An isoleucine at the start of a helix, just after a glycine, offers a binder both a greasy side chain and exposed backbone. It belongs to our target, an ADF-H domain-containing protein from Dikarya. All structures and outcomes here are computed by a structural model, plausible but untested by experiment.

The target: MTSAQTLSGEMTPEKRPQRQLFIAFSRLPFLEFFSYQVLMADVTQPEIKAAYEDVRAKTSDTNWLAIKYESARSNKLKLIATGTGGLEELRTSEHLEKTDIAYVYAQVSYSNDKESQREKFILVTWIGEDVTGIRKGKVSVHAADVKKVLNTYSIDIAARELDDLLEEPIVVRLRKAGGASYDGV

The starting design, a three-helix minibinder: DMKGLKEMILLLEDMAEAGDISFDEADRKFDIYLPMYRKYVDEHGKDPTKEEFLKMVPIVLTN

Folding the sequences together gives this model.
């Protein structure tokens, strides 16, 4: 320890952080504990839970919600929008651009046969095609945190382009996941 | 398992938060390192060890 080490802005990136991080990695159990805290997504905004309950409620017309990160380096998620026009309204919105990351929870309604409408829920992880960097790598980790809050869905969908959210292919997947055969043939 | 990916993210973000590199440089390094990590996993069916990963990618910054 010397006076030269106490000057702010004089630490070179090549020497100190690598050695400290290398030593920290040798203590894997402690690193995993701290890593979970640092890498977790914060999904605690009350509006997210409230919108989730609205989408699930039979008495609410709300049938999708979208959440995004609060800022470029934040791990905090916030509610950006909700809607009543289903996936097609979301697809035509400006919430799912090529540079966006978003998590969507949506109700999908369809006729299974002549006697009933079916209502199923999906979780969508949107990673726009132009998304790069550490944020893209974090999505896999953060999706698990989102699923702990938006935790009731029939299927989950990884989407990179708007055609991944076309309703008919999703309904086909939902019918298969439900195990019911409408057409049998 | 994503332990190697999590460790790469932590290393680069810690360096950027400490001021050793910029956040833009951390993102660029991540984009370079991620394909190398994925190639290793595809070829070996498992995550690299920390030592193996550090040998694959130069994390030491140059001017």
């Amino acid at each position: 320890m010397t006076s030269a080490q106490t000057l702010s802005g004089e630490m070179t990136p090549e020497k100190r952080p690598q050695r400290q991080l290398f030593i920290a990695f040798s203590r894997l159990p402690f690193l995993e504990f701290f890593s979970y805290q640092v890498l977790m997504a914060d999904v605690t905004q009350p509006e997210i839970k409230a919108a989730y309950e609205d989408v699930r409620a039979k008495t609410s017309d709300t049938n999708w919600l979208a959440i995004k990160y609060e800022s470029a380096r934040s791990n905090k998620l916030k509610l950006i929008a909700t809607g009543t026009g289903g996936l097609e309204e979301l697809r035509t919105s400006e919430h799912l651009e090529k540079t966006d990351i978003a998590y969507v929870y949506a109700q999908v309604s369809y006729s299974n046969d002549k006697e009933s409408q079916r209502e199923k829920f999906i979780l969508v992880t949107w990673i726009g095609e132009d998304v790069t960097g550490i944020r893209k790598g974090k999505v896999s980790v953060h999706a698990a945190d989102v699923k702990k809050v938006l935790n009731t869905y029939s299927i989950d969908i990884a989407a990179r382009e708007l055609d991944d959210l076309l309703e008919e292919p999703i309904v086909v997947r939902l019918r298969k996941a439900g195990g019911a055969s409408y057409d049998g043939v | 398992d994503m332990k190697g990916l999590k460790e790469m993210i932590l290393l680069l973000e810690d360096m950027a938060e400490a001021g050793d590199i910029s956040f833009d440089e951390a993102d660029r390094k991540f984009d370079i390192y991620l394909p190398m990590y994925r190639k290793y996993v595809d070829e070996h069916g498992k995550d690299p060890t920390k030592e193996e990963f550090l040998k694959m990618v130069p994390i030491v910054l140059t001017n």

That isoleucine is the target's I134, and the binder's I9, E13, D27 and F30 gather around it. Each candidate is compared with the parent, the best design so far. Substitutions always refer to the binder.

What does L5V+D20E do, in helix 1 and the following loop? Predicted binding is essentially unchanged. Position 5 only grazes the target's G137 either way. The longer E20 reaches a salt bridge with the target's R27, but the pose shifts, and the candidate is not kept.

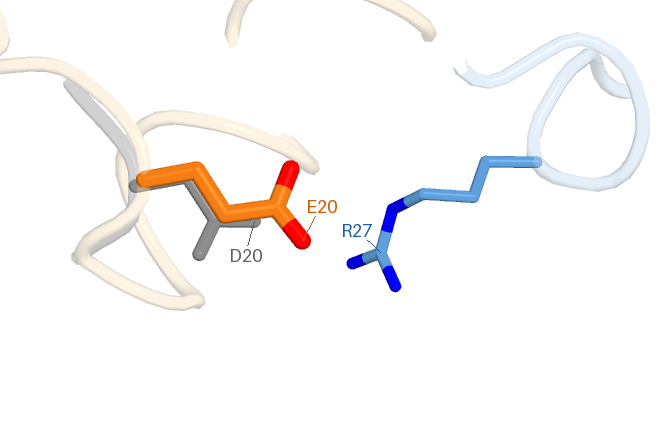
D20E near the target's R27, with the old side chain gray, the new one orange and target residues blue. In every panel, a dashed line is a polar contact in that particular model; only those that persist from model to model count as bonds in the text.

How about F23Y+L61I, in helices 2 and 3? The calculation is indifferent, so the parent stays. Tyrosine lies against the target's R73 as phenylalanine does, and position 61 gives up only a faint touch on the target's Q18.

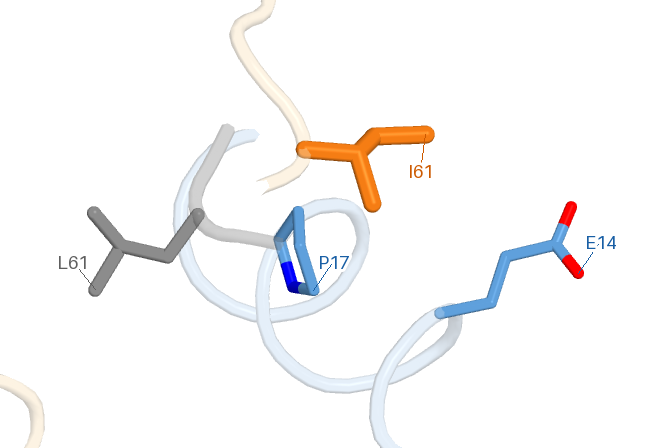
L61I with the target's E14 and P17.

What follows from E13L+I59W, in helices 1 and 3? The pair is predicted to weaken binding greatly, and the model cannot place the binder reliably. The parent's E13 rests on the target's I134 and pairs with K138, a salt bridge leucine cannot make. Position 59 has no steady target contact, though a tryptophan there might disturb the binder's fold.

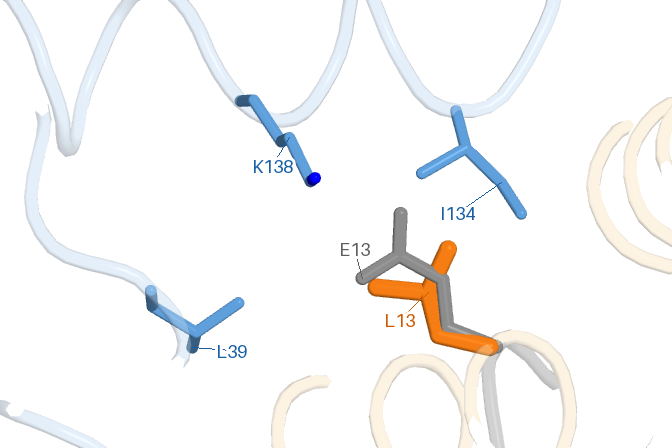
E13L overlaid on the parent's pose, with the target's L39, I134 and K138.

Where does I9Y+F30L lead, in helices 1 and 2? It scores far below the parent, with no trustworthy pose. The binder's I9 fits against the target's L39, I134 and K138, while F30 covers G133, I134 and G137. Glycines let a flat ring approach the backbone closely, so leucine may fill that space poorly; tyrosine may also crowd position 9.

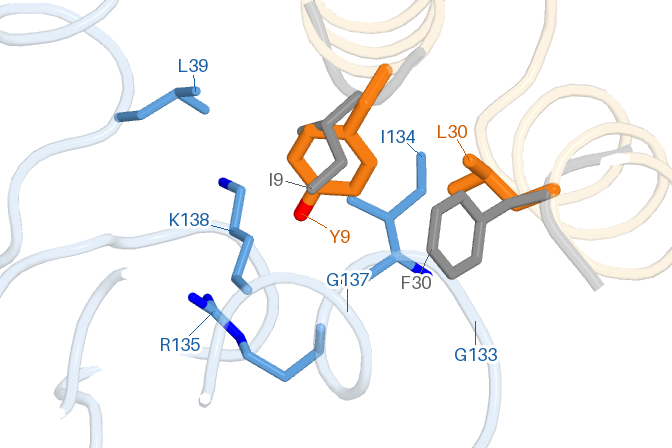
I9Y+F30L overlaid on the parent's pose, around the target's L39, G133, I134, G137 and K138.

And L12Y+D27T, in the same two helices? This is strongly disfavored by the calculation, and the pose is again uncertain. The binder's L12 only brushes the target's I134, but D27 hydrogen-bonds to its backbone. Aspartate suits the free amides at a helix start, and threonine may serve less well, although the bulky Y12 could also be responsible.

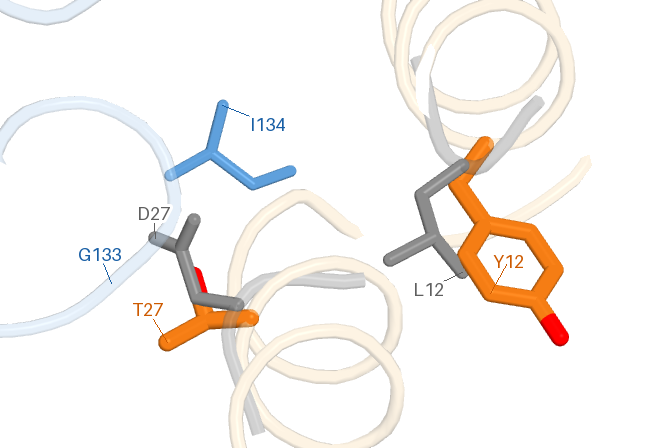
D27T+L12Y overlaid on the parent's pose, beside the target's G133 and I134.

What happens with K6L+L54K, in helices 1 and 3? The predicted effect is large and positive, and this becomes the parent. L6 keeps lysine's contacts with the target's L39 and V141 and adds Y36, a nonpolar patch suited to leucine. K54 lies on the target's F25, where leucine had no steady contact. The binder's E7, L11 and M15 also gain the target's L28, L31 and I23, respectively. Broader packing plausibly explains the gain, but neither substitution is tested alone.

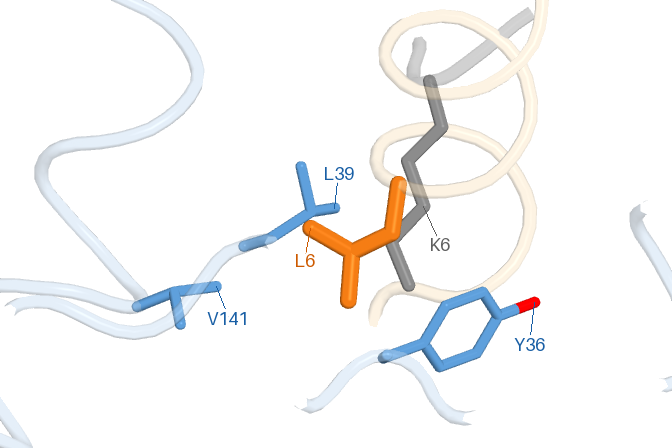
K6L among the target's Y36, L39 and V141.

How does E7L+P58E fare, in helices 1 and 3? It scores level with the parent and is set aside. L7 avoids glutamate's repulsion from the target's E32 and adds packing on L31, but gives up a hydrogen bond to Y36. E58 retains proline's contact with the target's L21 but not F25. Gains and losses may cancel.

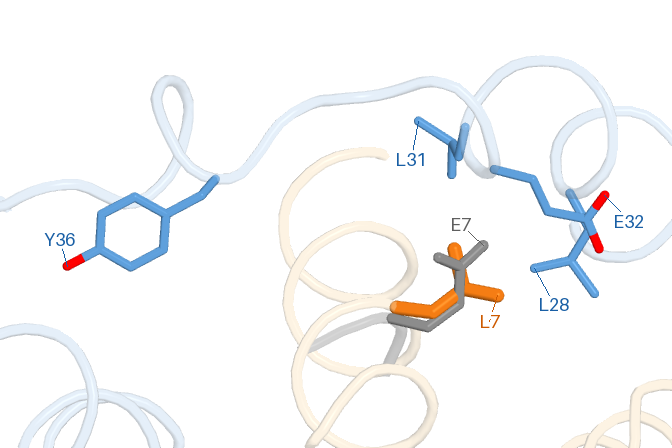
E7L with the target's L28, L31, E32 and Y36.

Does L6K+E7L, both in helix 1, change anything? Predicted binding hardly moves, and the parent remains. L7 again packs on the target's L28, L31 and E32, while K6 loses Y36 but holds L39 and V141. Lysine's long hydrocarbon stem can apparently stand in for leucine here.

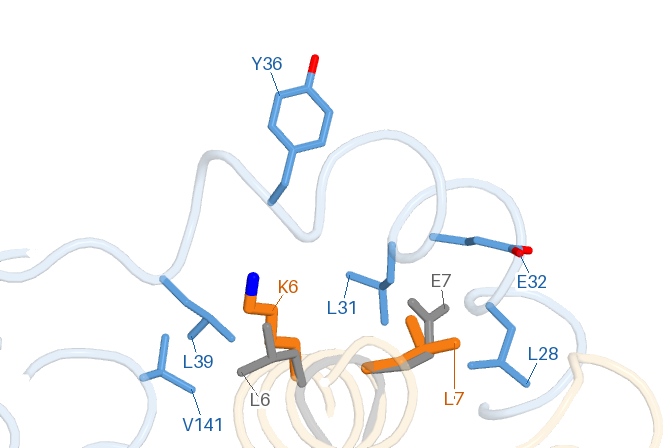
E7L+L6K with the target's L28, L31, E32, Y36, L39 and V141.

What if the pair is L6K+V57L, reaching into helix 3? That is computed to be very unfavorable. K6 keeps leucine's partners, but position 57 loses the target's F25, the pose shifts, and the binder's L11 and D14 leave the target's L31. Since the previous candidate tolerates K6, suspicion falls on replacing the compact valine.

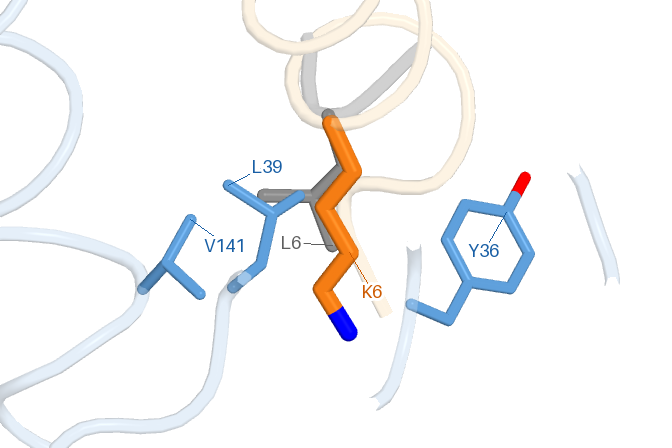
L6K beside the target's Y36, L39 and V141.

What comes of L11K+D31N, in helices 1 and 2? Binding is predicted to weaken sharply, with no dependable pose. The parent's L11 nestles among the target's A24, L28 and L31, an awkward place for a charge. Its D31 hydrogen-bonds to the target's G133 backbone, which neutral asparagine may do more weakly. Either could matter.

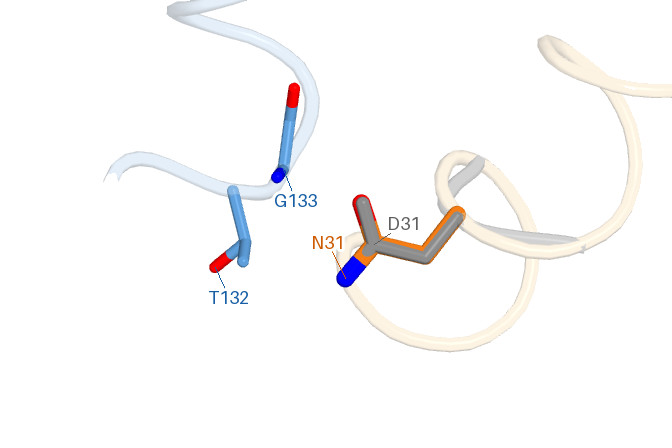
D31N overlaid on the parent's pose, near the target's T132 and G133.

And L11M+K54Y, in helices 1 and 3? It falls far below the parent in the calculation. Y54 adds the target's L21 to F25, but M11 keeps only A24, losing L28 and L31. The pose shifts and the binder's M15 and D20 leave the target's I23, suggesting that one added contact cannot repay the disrupted packing.

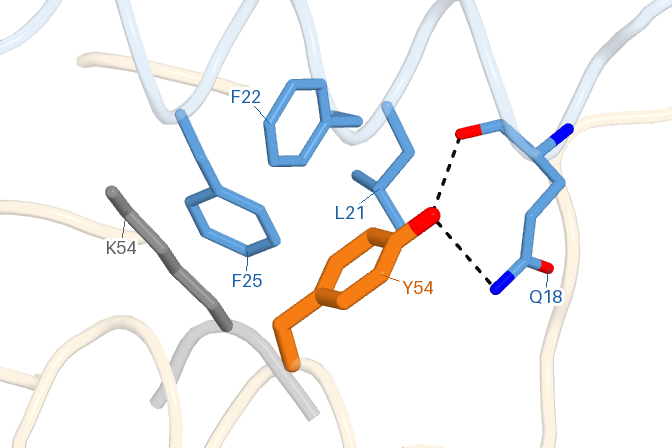
K54Y with the target's Q18, L21, F22 and F25.

What about E7M+L61Q, in those same helices? The predicted effect is strongly negative. M7 touches only the target's E32, giving up L28 and Y36, and polar Q61 loses leucine's hold on L21. The binder's L11 also slips off the target's L28 and L31, so lost nonpolar packing is a likely cause.

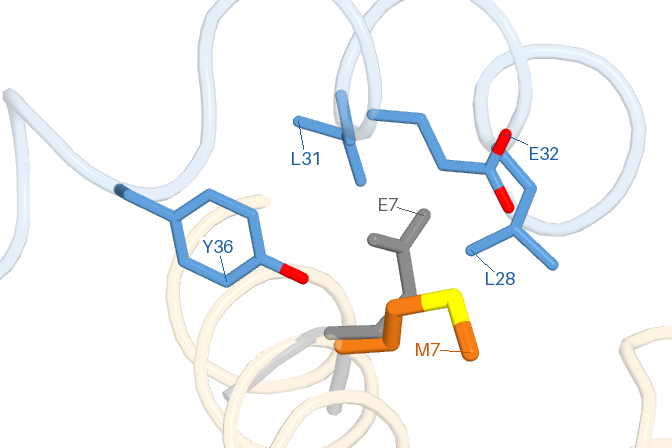
E7M with the target's L28, L31, E32 and Y36.

How does P58E+L61F, both in helix 3, turn out? It is predicted to strengthen binding and becomes the parent. Where L61 meets only the target's L21, the broader F61 spans Q20, L21 and A24. E58 keeps F25 but releases L21. Elsewhere, the binder's D27 gains a salt bridge with the target's R73, and E7 moves away from E32. The ring is an appealing explanation, though E58 may contribute.

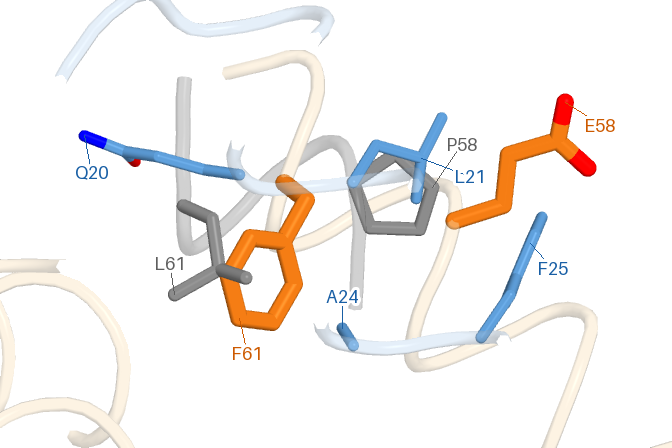
L61F+P58E against the target's Q20, L21, A24 and F25.

What does E7L+G19L bring, in helix 1 and the following loop? The calculation disfavors it heavily. L7 adds the target's S35 to L31, while L19 loses glycine's slight touch on K15. The pose shifts and the salt bridge to the target's R73 disappears. With L7 tolerated earlier, the loop may need glycine's flexibility.

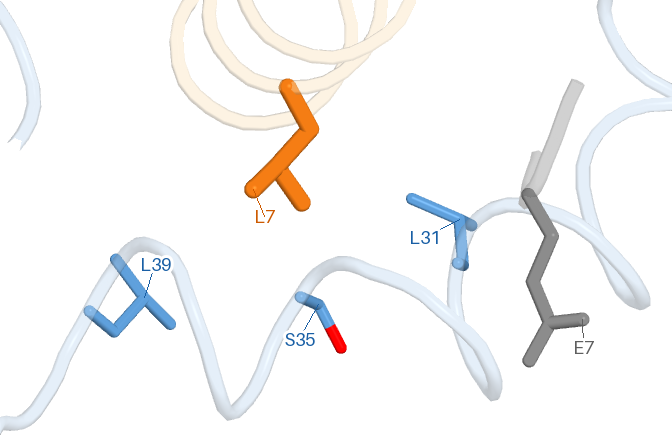
E7L near the target's L31, S35 and L39.

What of E7I+A18N, both in helix 1? It scores below the parent. I7 loses the target's L31 and merely skims L28. N18 settles against the target's R27, but the binder's M15 loses that same arginine, perhaps through competition. Both new residues are also poorer helix formers.

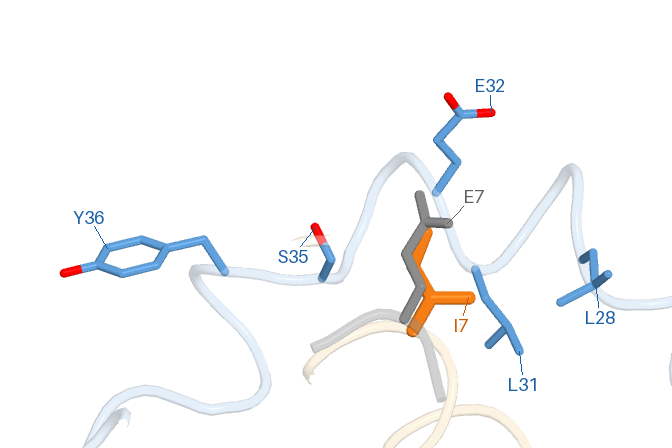
E7I with the target's L28, L31, E32, S35 and Y36.

Where does L11Y+E58Q land, in helices 1 and 3? It is computed to be highly unfavorable. Y11 trades leucine's contacts with the target's A24, R27 and L31 for I23 alone, and Q58 leaves F25. Every replacement of L11 accompanies a large predicted loss, hinting that leucine's shape matters, though each comes with a second substitution.

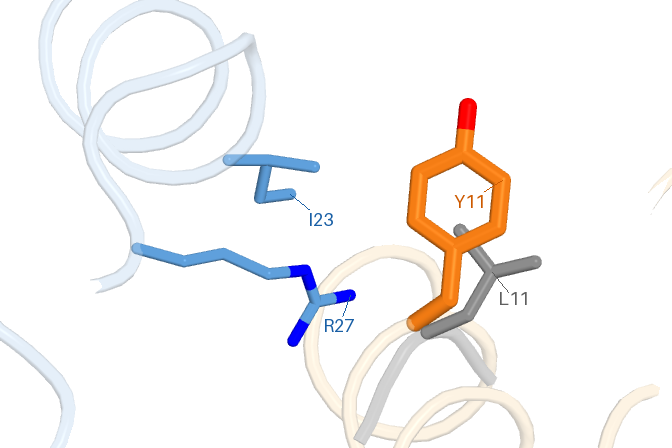
L11Y beside the target's I23 and R27.

Does M2Q+L6K, near the binder's N-terminus, make a difference? The predicted effect is neutral, so it is not adopted. Q2 hydrogen-bonds to the target's S140, which methionine barely reaches, and K6 adds V141 to Y36 and L39. The salt bridge to R73 is lost, possibly offsetting these additions.

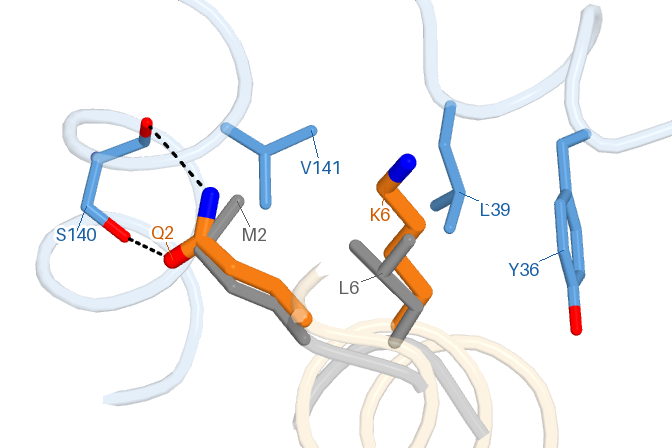
L6K+M2Q with the target's Y36, L39, S140 and V141.

What results from L10E+V57L, in helices 1 and 3? The pair is disfavored by the calculation. L10 packs on the target's F34, Y36 and L39, whereas charged E10 keeps F34 and meets L31. L57 now touches the target's A24 and L28 as well as F25, so it can fit in this parent. Putting a charge on a greasy patch may be the cost, along with lost salt bridges to the target's R27 and R73.

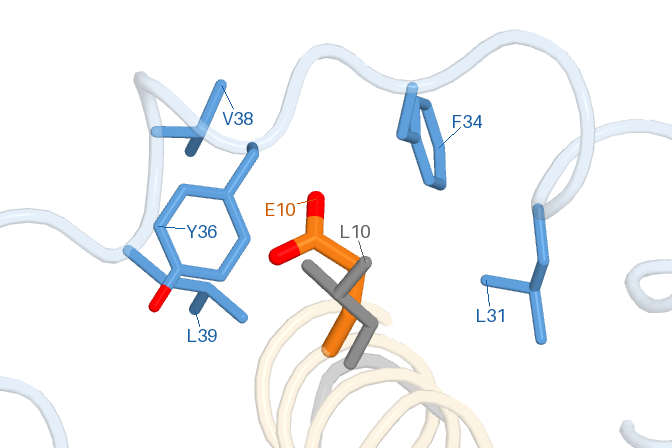
L10E with the target's L31, F34, Y36, V38 and L39.

The best design carries K6L+L54K+P58E+L61F and scores far above the start, with a confidently modelled interface.

Its sequence: DMKGLLEMILLLEDMAEAGDISFDEADRKFDIYLPMYRKYVDEHGKDPTKEEFKKMVEIVFTN

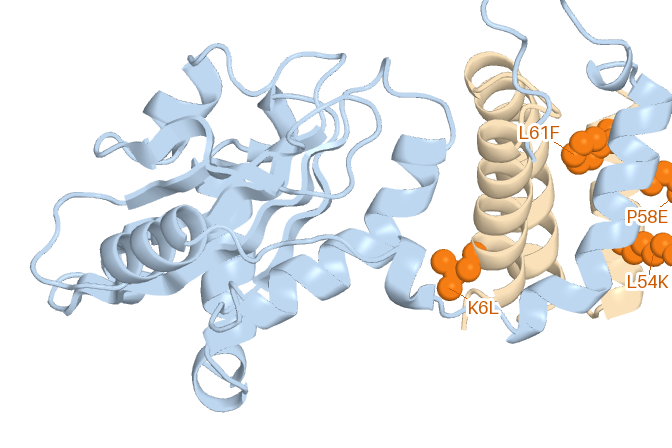
The final complex, with the target pale blue, the binder pale orange and substituted side chains as orange spheres.

What, then, does this target want? The predictions favor broad nonpolar packing with well-placed acids around it, though paired substitutions leave individual credit uncertain. On binder helix 1, that means I9 against the target's I134, L10 on F34, Y36 and L39, and L11 on A24 and L31. Position 6 accepts leucine or lysine. On helix 2, F30 covers the target's G133 and G137. On helix 3, K54, V57 and E58 lie on the target's F25, with aromatic F61 over Q20, L21 and A24.

Among the binder's acids, the predictions favor keeping E13 for the target's K138, D14 and D20 for R27, and D27 and D31 for the backbone at I134 and G133. They argue against charges at binder positions 10 and 11, tyrosine at 9 or 11, glutamine at 61, and a bulky replacement for G19.